The target was a DUF6876 domain-containing protein from Flavobacteriales.

Target sequence: MKNYMQSANDYYRHFIQPRDFIEFQSGFFLSEGIFRISGETQCQWLLQIICFQQKESGVQLVEFWKLKRKEGLEYQLQCKDSSGTVLFENTFISPDFLFNEITIWKIGSYLILPAEYNEFVKLIKNDTANHTFKSMDDIKTKLN

Starting minibinder sequence: MSIEELLNPFSGYSGGDFEEQKARFKENLKKVLKQRKYSDVEIQRIKNMAEAFGLDLSPSIVDEFRKAESDEEIEALVEKLFS

The two are predicted to dock like this:
Amino acid sequence: MKNYMQSANDYYRHFIQPRDFIEFQSGFFLSEGIFRISGETQCQWLLQIICFQQKESGVQLVEFWKLKRKEGLEYQLQCKDSSGTVLFENTFISPDFLFNEITIWKIGSYLILPAEYNEFVKLIKNDTANHTFKSMDDIKTKLN
Amino acid sequence: MSIEELLNPFSGYSGGDFEEQKARFKENLKKVLKQRKYSDVEIQRIKNMAEAFGLDLSPSIVDEFRKAESDEEIEALVEKLFS
């Protein structure tokens, strides 16, 4: 019998500081919390989709990704923009994921947990001339 | 190369753009599928990663892989999957 925890975000809520980013594939960066979750829950396939899934072009400054168990091992994965418009939706069978759901935010090339957002925004706004957070100029002016 | 290494993007993968990573996944998949036959759960894990590259490992393609008896057949089927 397999026991599923309700929310990965609740279980990992102690990750508030997004520092110690780890490069995932060329050009994408994971907070320590995202990296830890991927290794502990075998969801690297999910991170691959989030980073590389083709979406409509245009100004996609922030993407809200949610993986949610529907029944048994079947999950729905959905990506929304800041307006709530669904940009991607698909169903996956995941025999290894331990939770009923996880939410991951992609901000530019950075993947973070929702709980890390406020501290992430502070780091981005304090990063003069993009020394730490490359290619984030357009996003810096729009984050609050 | 093991199935665990195929499915973990931190295992020996260097960077590169999407098409370079897709090409590496293709060649690694050939190596993995030549080693043995895999369970339904293992195939589902491969399918999830293939979906990340826009590939559909359909039930008919899976059936062809299970029936393949030579390395040459496996390579041809992987080439077909990526075509």

However plausible they seem, all structures and binding effects described here were computed, not measured.

Where the first trial changed F to R at position 18 and N to Y at position 48, the binder's predicted affinity slipped. In the starting design, F18 in helix 2 rested against target F52, while N48 in helix 3 touched target W45 and hydrogen-bonded to the backbone of target I93. The variant could not be placed reliably, and neither mutation could be blamed alone. The starting design remained the incumbent, the best so far.

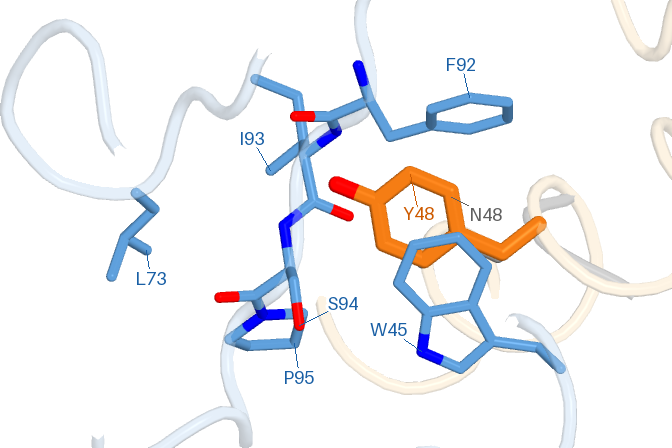
N to Y at position 48, overlaid on the earlier pose, with the old side chain gray, the new one orange and target residues, including W45 and I93, blue. Here and below, any dashes link polar atoms that lie close in one sampled model; the text goes by what most predictions agree on, which may be fewer bonds.

The binder bearing Y to Q at position 13 and R to H at position 45 was predicted to stick less well than the incumbent. Its loop residue Y13 had no consistent partner, whereas R45 in helix 3 formed a salt bridge with target D96. A shorter, mostly neutral histidine would struggle to keep that pairing, but the paired mutations and an uncertain placement left the cause open.

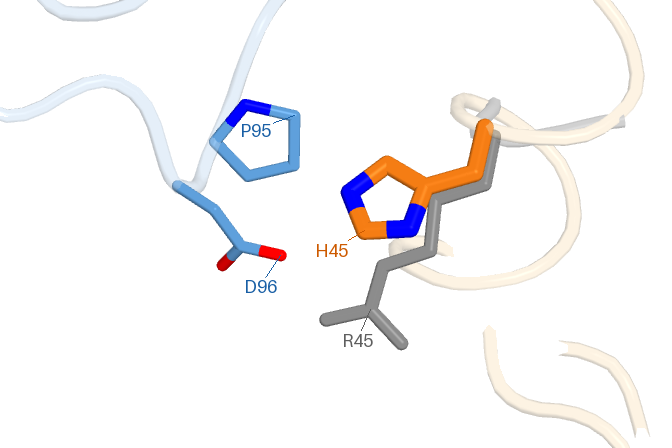
R to H at position 45, beside target P95 and D96.

Against the target, the form with N to Q at position 48 performed worse than the incumbent in the predictions. Glutamine carries the same amide as asparagine, one carbon farther out. No dependable pose emerged, but the extra length may have spoiled the fit between target W45 and the I93 backbone.

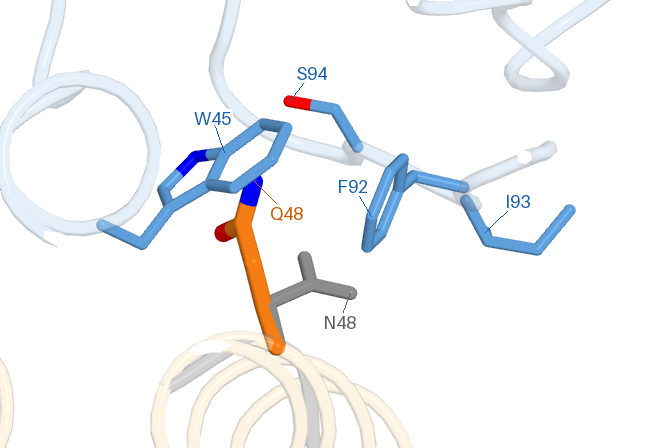
N to Q at position 48, overlaid on the earlier pose near target W45 and I93.

The computed verdict on E to P at position 51 was a probable loss in affinity. Binder E51 had lain against target F92, and the variant's placement was unclear. Proline lacks the backbone hydrogen that helps hold a helix together, so it may have distorted helix 3.

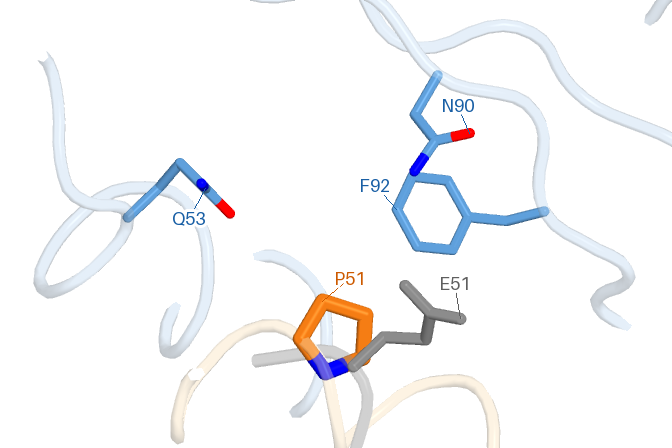
E to P at position 51, with target Q53, N90 and F92.

Changing Q to S at position 21 amounted to a predicted improvement. In helix 2, serine touched and hydrogen-bonded to target Q25, just as glutamine had. Elsewhere, binder G16 gained a backbone-to-backbone hydrogen bond with target S26, and binder M49 reached target Q44. The shorter side chain perhaps let the neighboring loop settle closer. This variant became the incumbent.

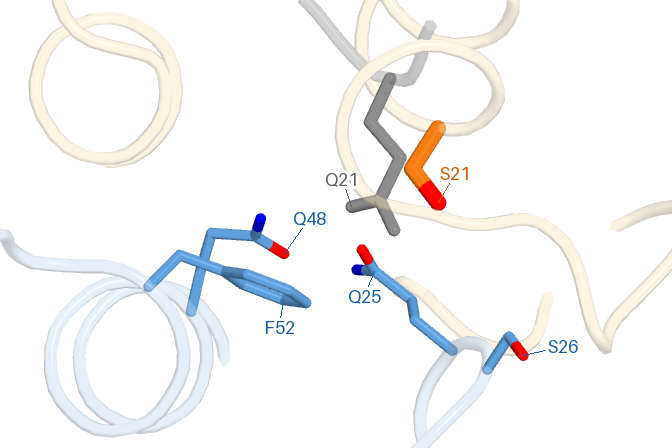
Q to S at position 21, near target Q25 and S26.

With M to I at position 49, modelled affinity fell sharply. The binder's methionine had extended from helix 3 to target Q44, W45 and Q48, while the variant had no trustworthy placement. Isoleucine is also hydrophobic, but it branches near the backbone and probably could not follow the path of a slender, flexible chain.

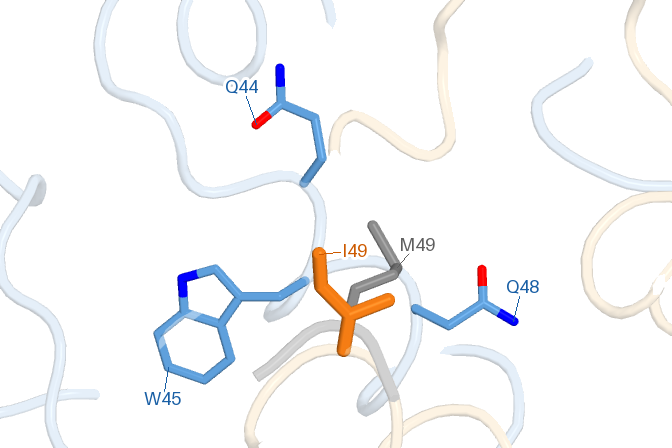
M to I at position 49, with target Q44, W45 and Q48.

The binder carrying E to Y at position 51 was expected to hold the target far better than the incumbent. Glutamate had touched only target F92. Tyrosine kept that contact, reached target I49 and hydrogen-bonded to target N90. Its ring seemed to suit the hydrophobic surface, with the hydroxyl meeting a polar neighbor. Y51 joined S21 in the incumbent.

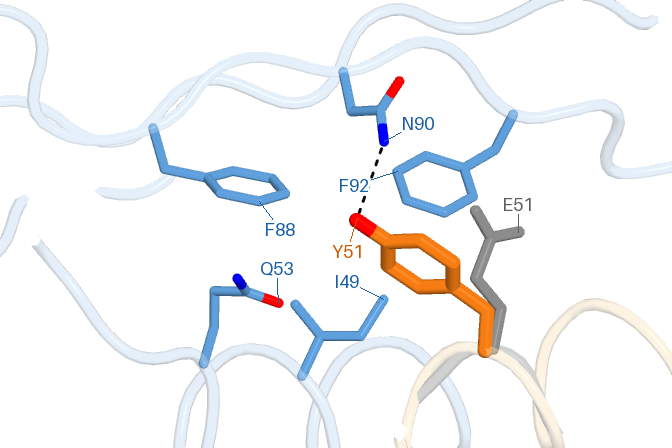
E to Y at position 51, among target I49, F88, N90 and F92.

The form combining F to Y at position 10 with N to L at position 48 fared far worse than the incumbent in the calculations, and its position on the target was unresolved. The binder's loop residue F10 had nestled among target I22, F24, L30 and F35, a greasy setting for an added hydroxyl. Leucine, meanwhile, could not reproduce asparagine's side-chain hydrogen bond to the backbone of target I93. Either mutation, or both, could have been responsible.

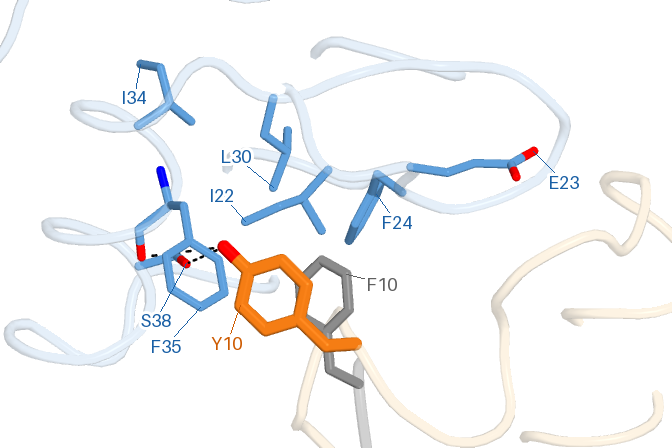
F to Y at position 10, among target I22, F24, L30 and F35.

For M to Y at position 49, the prediction was a probable large loss in affinity. Tyrosine still met target Q44 and W45 but lacked methionine's contact with target Q48, and a new contact between binder E4 and target Q42 did not compensate. Together with the isoleucine trial, this suggested that the site called for a flexible, unbranched shape.

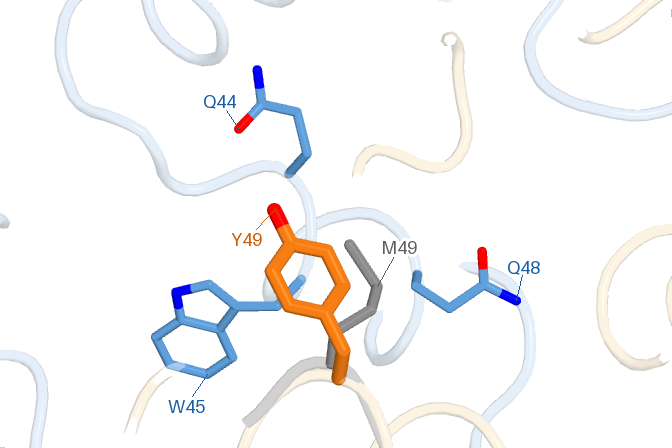
M to Y at position 49, beside target Q44, W45 and Q48.

The mutation Y to I at position 51 was a major predicted setback. Isoleucine stayed against target F92 but gave up both the contact with target I49 and the hydrogen bond to target N90. Hydrophobic character alone apparently could not replace tyrosine's reach and polar tip.

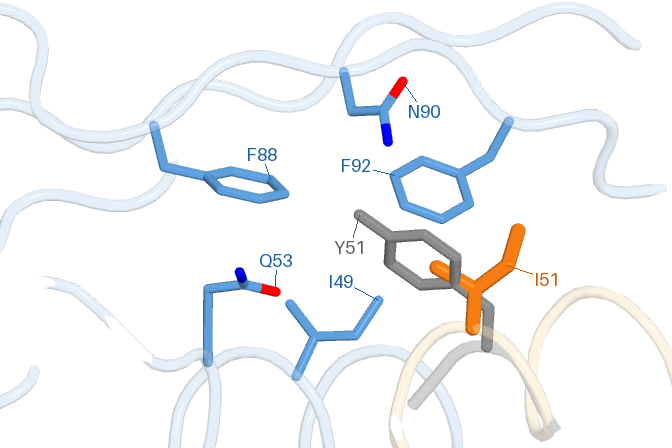
Y to I at position 51, with target I49, N90 and F92.

Where F to A at position 53 was introduced, computed affinity dropped steeply. The binder's ring, on helix 3, had leaned against target Q48, and no reliable arrangement was found without it. That modest contact hardly explained so large a loss, though the ring may also have supported the binder's own fold.

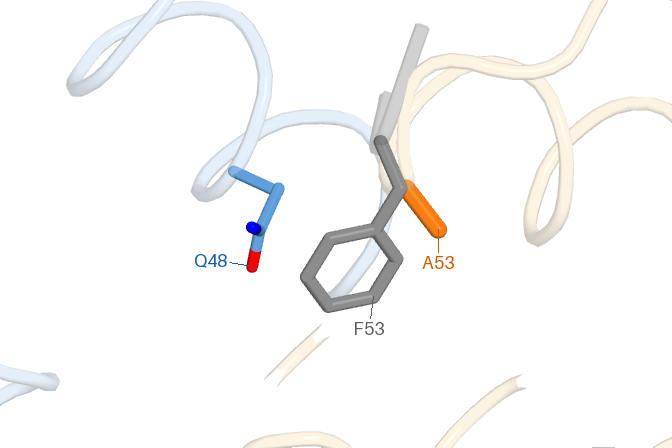
F to A at position 53, next to target Q48.

The binder bearing F to N at position 10 and A to G at position 52 was predicted to stick better than the incumbent. Asparagine retained only F35 from the target's cluster of I22, F24, L30 and F35. In helix 3, alanine had touched target Q48 and I49, whereas glycine hydrogen-bonded to Q48 through its backbone. This trial alone could not apportion the gain, and both mutations were carried forward.

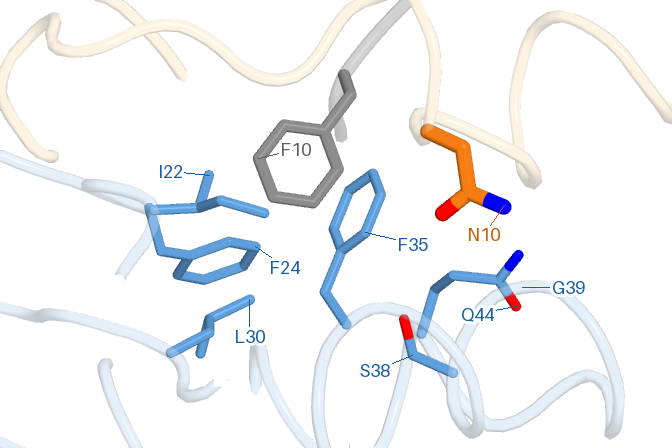
F to N at position 10, among target I22, F24, L30 and F35.

Against the target, the form with N to F at position 10 outperformed the new incumbent in the predictions and replaced it. The restored ring added target F24 and L30 to the F35 contact, presumably burying more hydrophobic surface. Binder E19 also gained a salt bridge with target K55, while binder R45 and M49 lost touch with target P95 and Q44, respectively.

This reversal also isolated the glycine. The design now differed from the one preceding the paired mutations only by A to G at position 52, so that mutation was favorable in itself, perhaps because removing a methyl group let the helix approach more closely. A successful pair can conceal an unhelpful member.

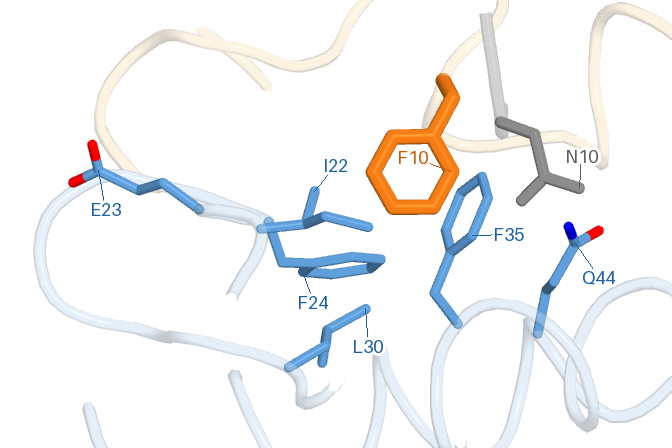
N to F at position 10, with the old binder overlaid on the new pose near target F24, L30 and F35.

Taken alone, R to H at position 45 read as a probable loss in predicted affinity. Histidine still touched target D96, but a hydrogen bond replaced the salt bridge, and binder M49 regained target Q44 to no net benefit. The acidic partner seemed to prefer arginine's full positive charge.

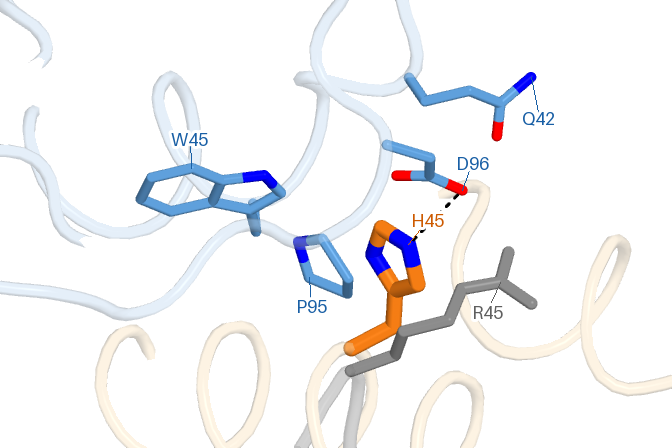
R to H at position 45, with target W45, P95 and D96.

Together, F to H at position 10 and G to I at position 52 made for a severe computed setback, with no well-defined binding arrangement. Histidine offered a more polar ring to target F24, L30 and F35, while isoleucine added bulk where the binder's backbone had bonded to target Q48. Both were plausible liabilities, but their effects could not be separated.

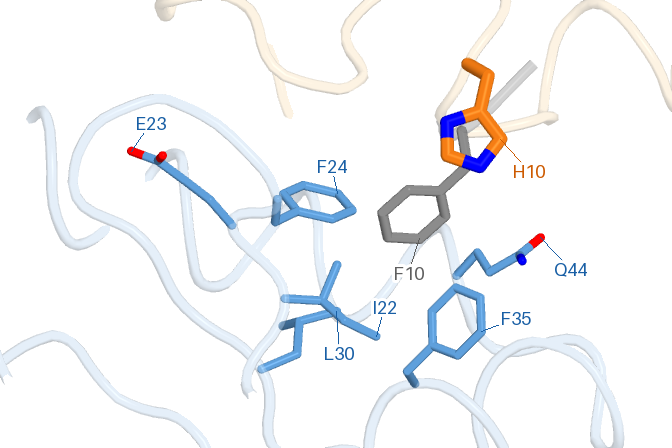
F to H at position 10, overlaid on the earlier pose near target F24, L30 and F35.

With F to G at position 10 and Q to Y at position 44, the binder's expected affinity declined. Glycine had no lasting hold on the hydrophobic cluster, and neighboring binder P9 lost target F24 and Q44. On the binder's helix 3, tyrosine preserved glutamine's contacts with target I93 and P95 but not its hydrogen bond to the I93 backbone. Although binder N48 picked up target F92, losses at either site may have outweighed that.

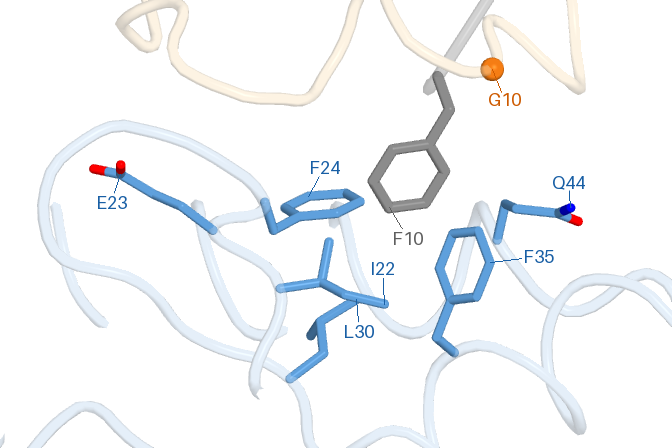
F to G at position 10, with target F24, L30, F35 and Q44.

The binder carrying P to N at position 9 was modelled as gripping less well than the incumbent. Proline had sat against target F24 and Q44, while asparagine found no stable partner. Binder F10 also lost target L30, although binder Y13 and M49 gained target I22 and Q44, respectively. Proline's rigid ring probably both supplied contact and helped position its neighbor.

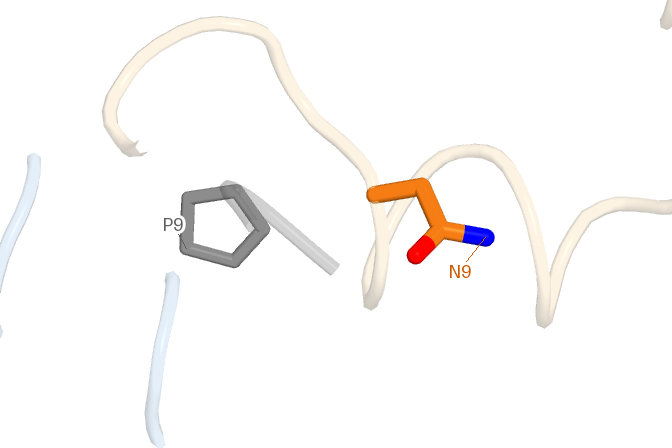
P to N at position 9, with the old binder overlaid on the new pose and no target residue near enough to draw.

The form with N to S at position 8 was predicted to perform worse than the incumbent. This loop asparagine had only grazed target Q44, and serine made no persistent contact. So small a difference at the interface did not explain the result.

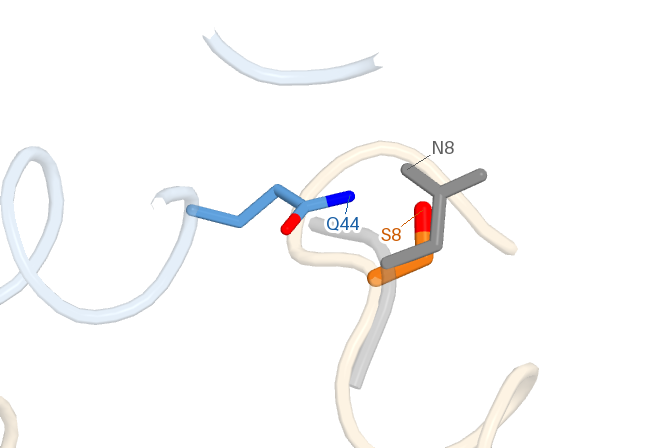
N to S at position 8, near target Q44.

The computed reading of F to W at position 53 was a probable heavy loss in affinity. Tryptophan kept target Q48 and added target Q25. However, binder G16 lost its hydrogen bond to target S26, binder E19 its salt bridge to target K55, and binder R45 its close packing against target D96. The larger ring may have shifted the whole binder, gaining locally at the expense of distant contacts.

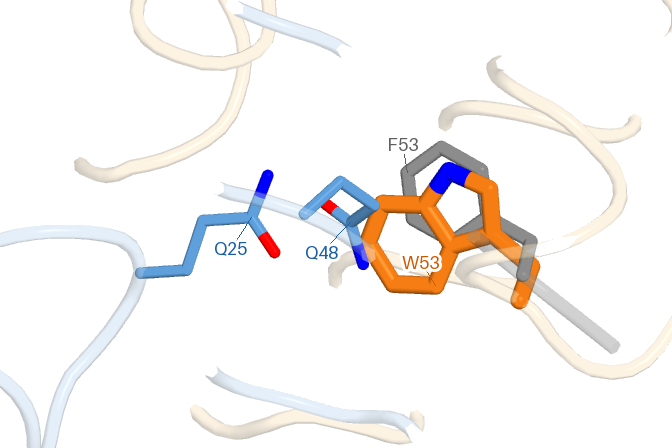
F to W at position 53, beside target Q25 and Q48.

The best design overall carried Q to S at position 21, E to Y at position 51 and A to G at position 52. It was predicted to bind far better than the start, with a confidently modelled interface.

Final sequence: MSIEELLNPFSGYSGGDFEESKARFKENLKKVLKQRKYSDVEIQRIKNMAYGFGLDLSPSIVDEFRKAESDEEIEALVEKLFS

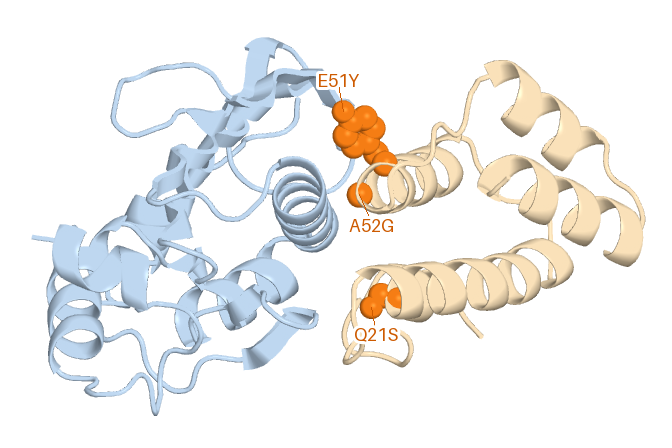
The whole final complex, with the target pale blue, the binder pale orange and side chains that differ from the start as orange spheres.

For this target, the predictions favored an interface built around the binder's helix 3. Tyrosine at position 51 covered target I49, F88 and F92 while bonding to N90, and glycine at 52 offered its backbone to target Q48. Flexible methionine at 49 lay against target W45 and Q48, and phenylalanine at 53 did better than a smaller or larger side chain. Amides at binder positions 44 and 48 bonded to the backbone of target I93, valine at 41 met target P95, and positively charged arginine at 45 paired with target D96.

Beyond that helix, they favored asparagine, proline and phenylalanine at binder positions 8 to 10, with the aromatic ring against target F24, L30 and F35, and a small serine at 21 beside target Q25. Binder G16, F18 and E19 completed the interface at target S26, F52 and K55. They disfavored proline or isoleucine at 51, isoleucine or tyrosine at 49, a longer amide at 48, histidine at 45, and trading the ring at 9 or 10 for a small polar side chain.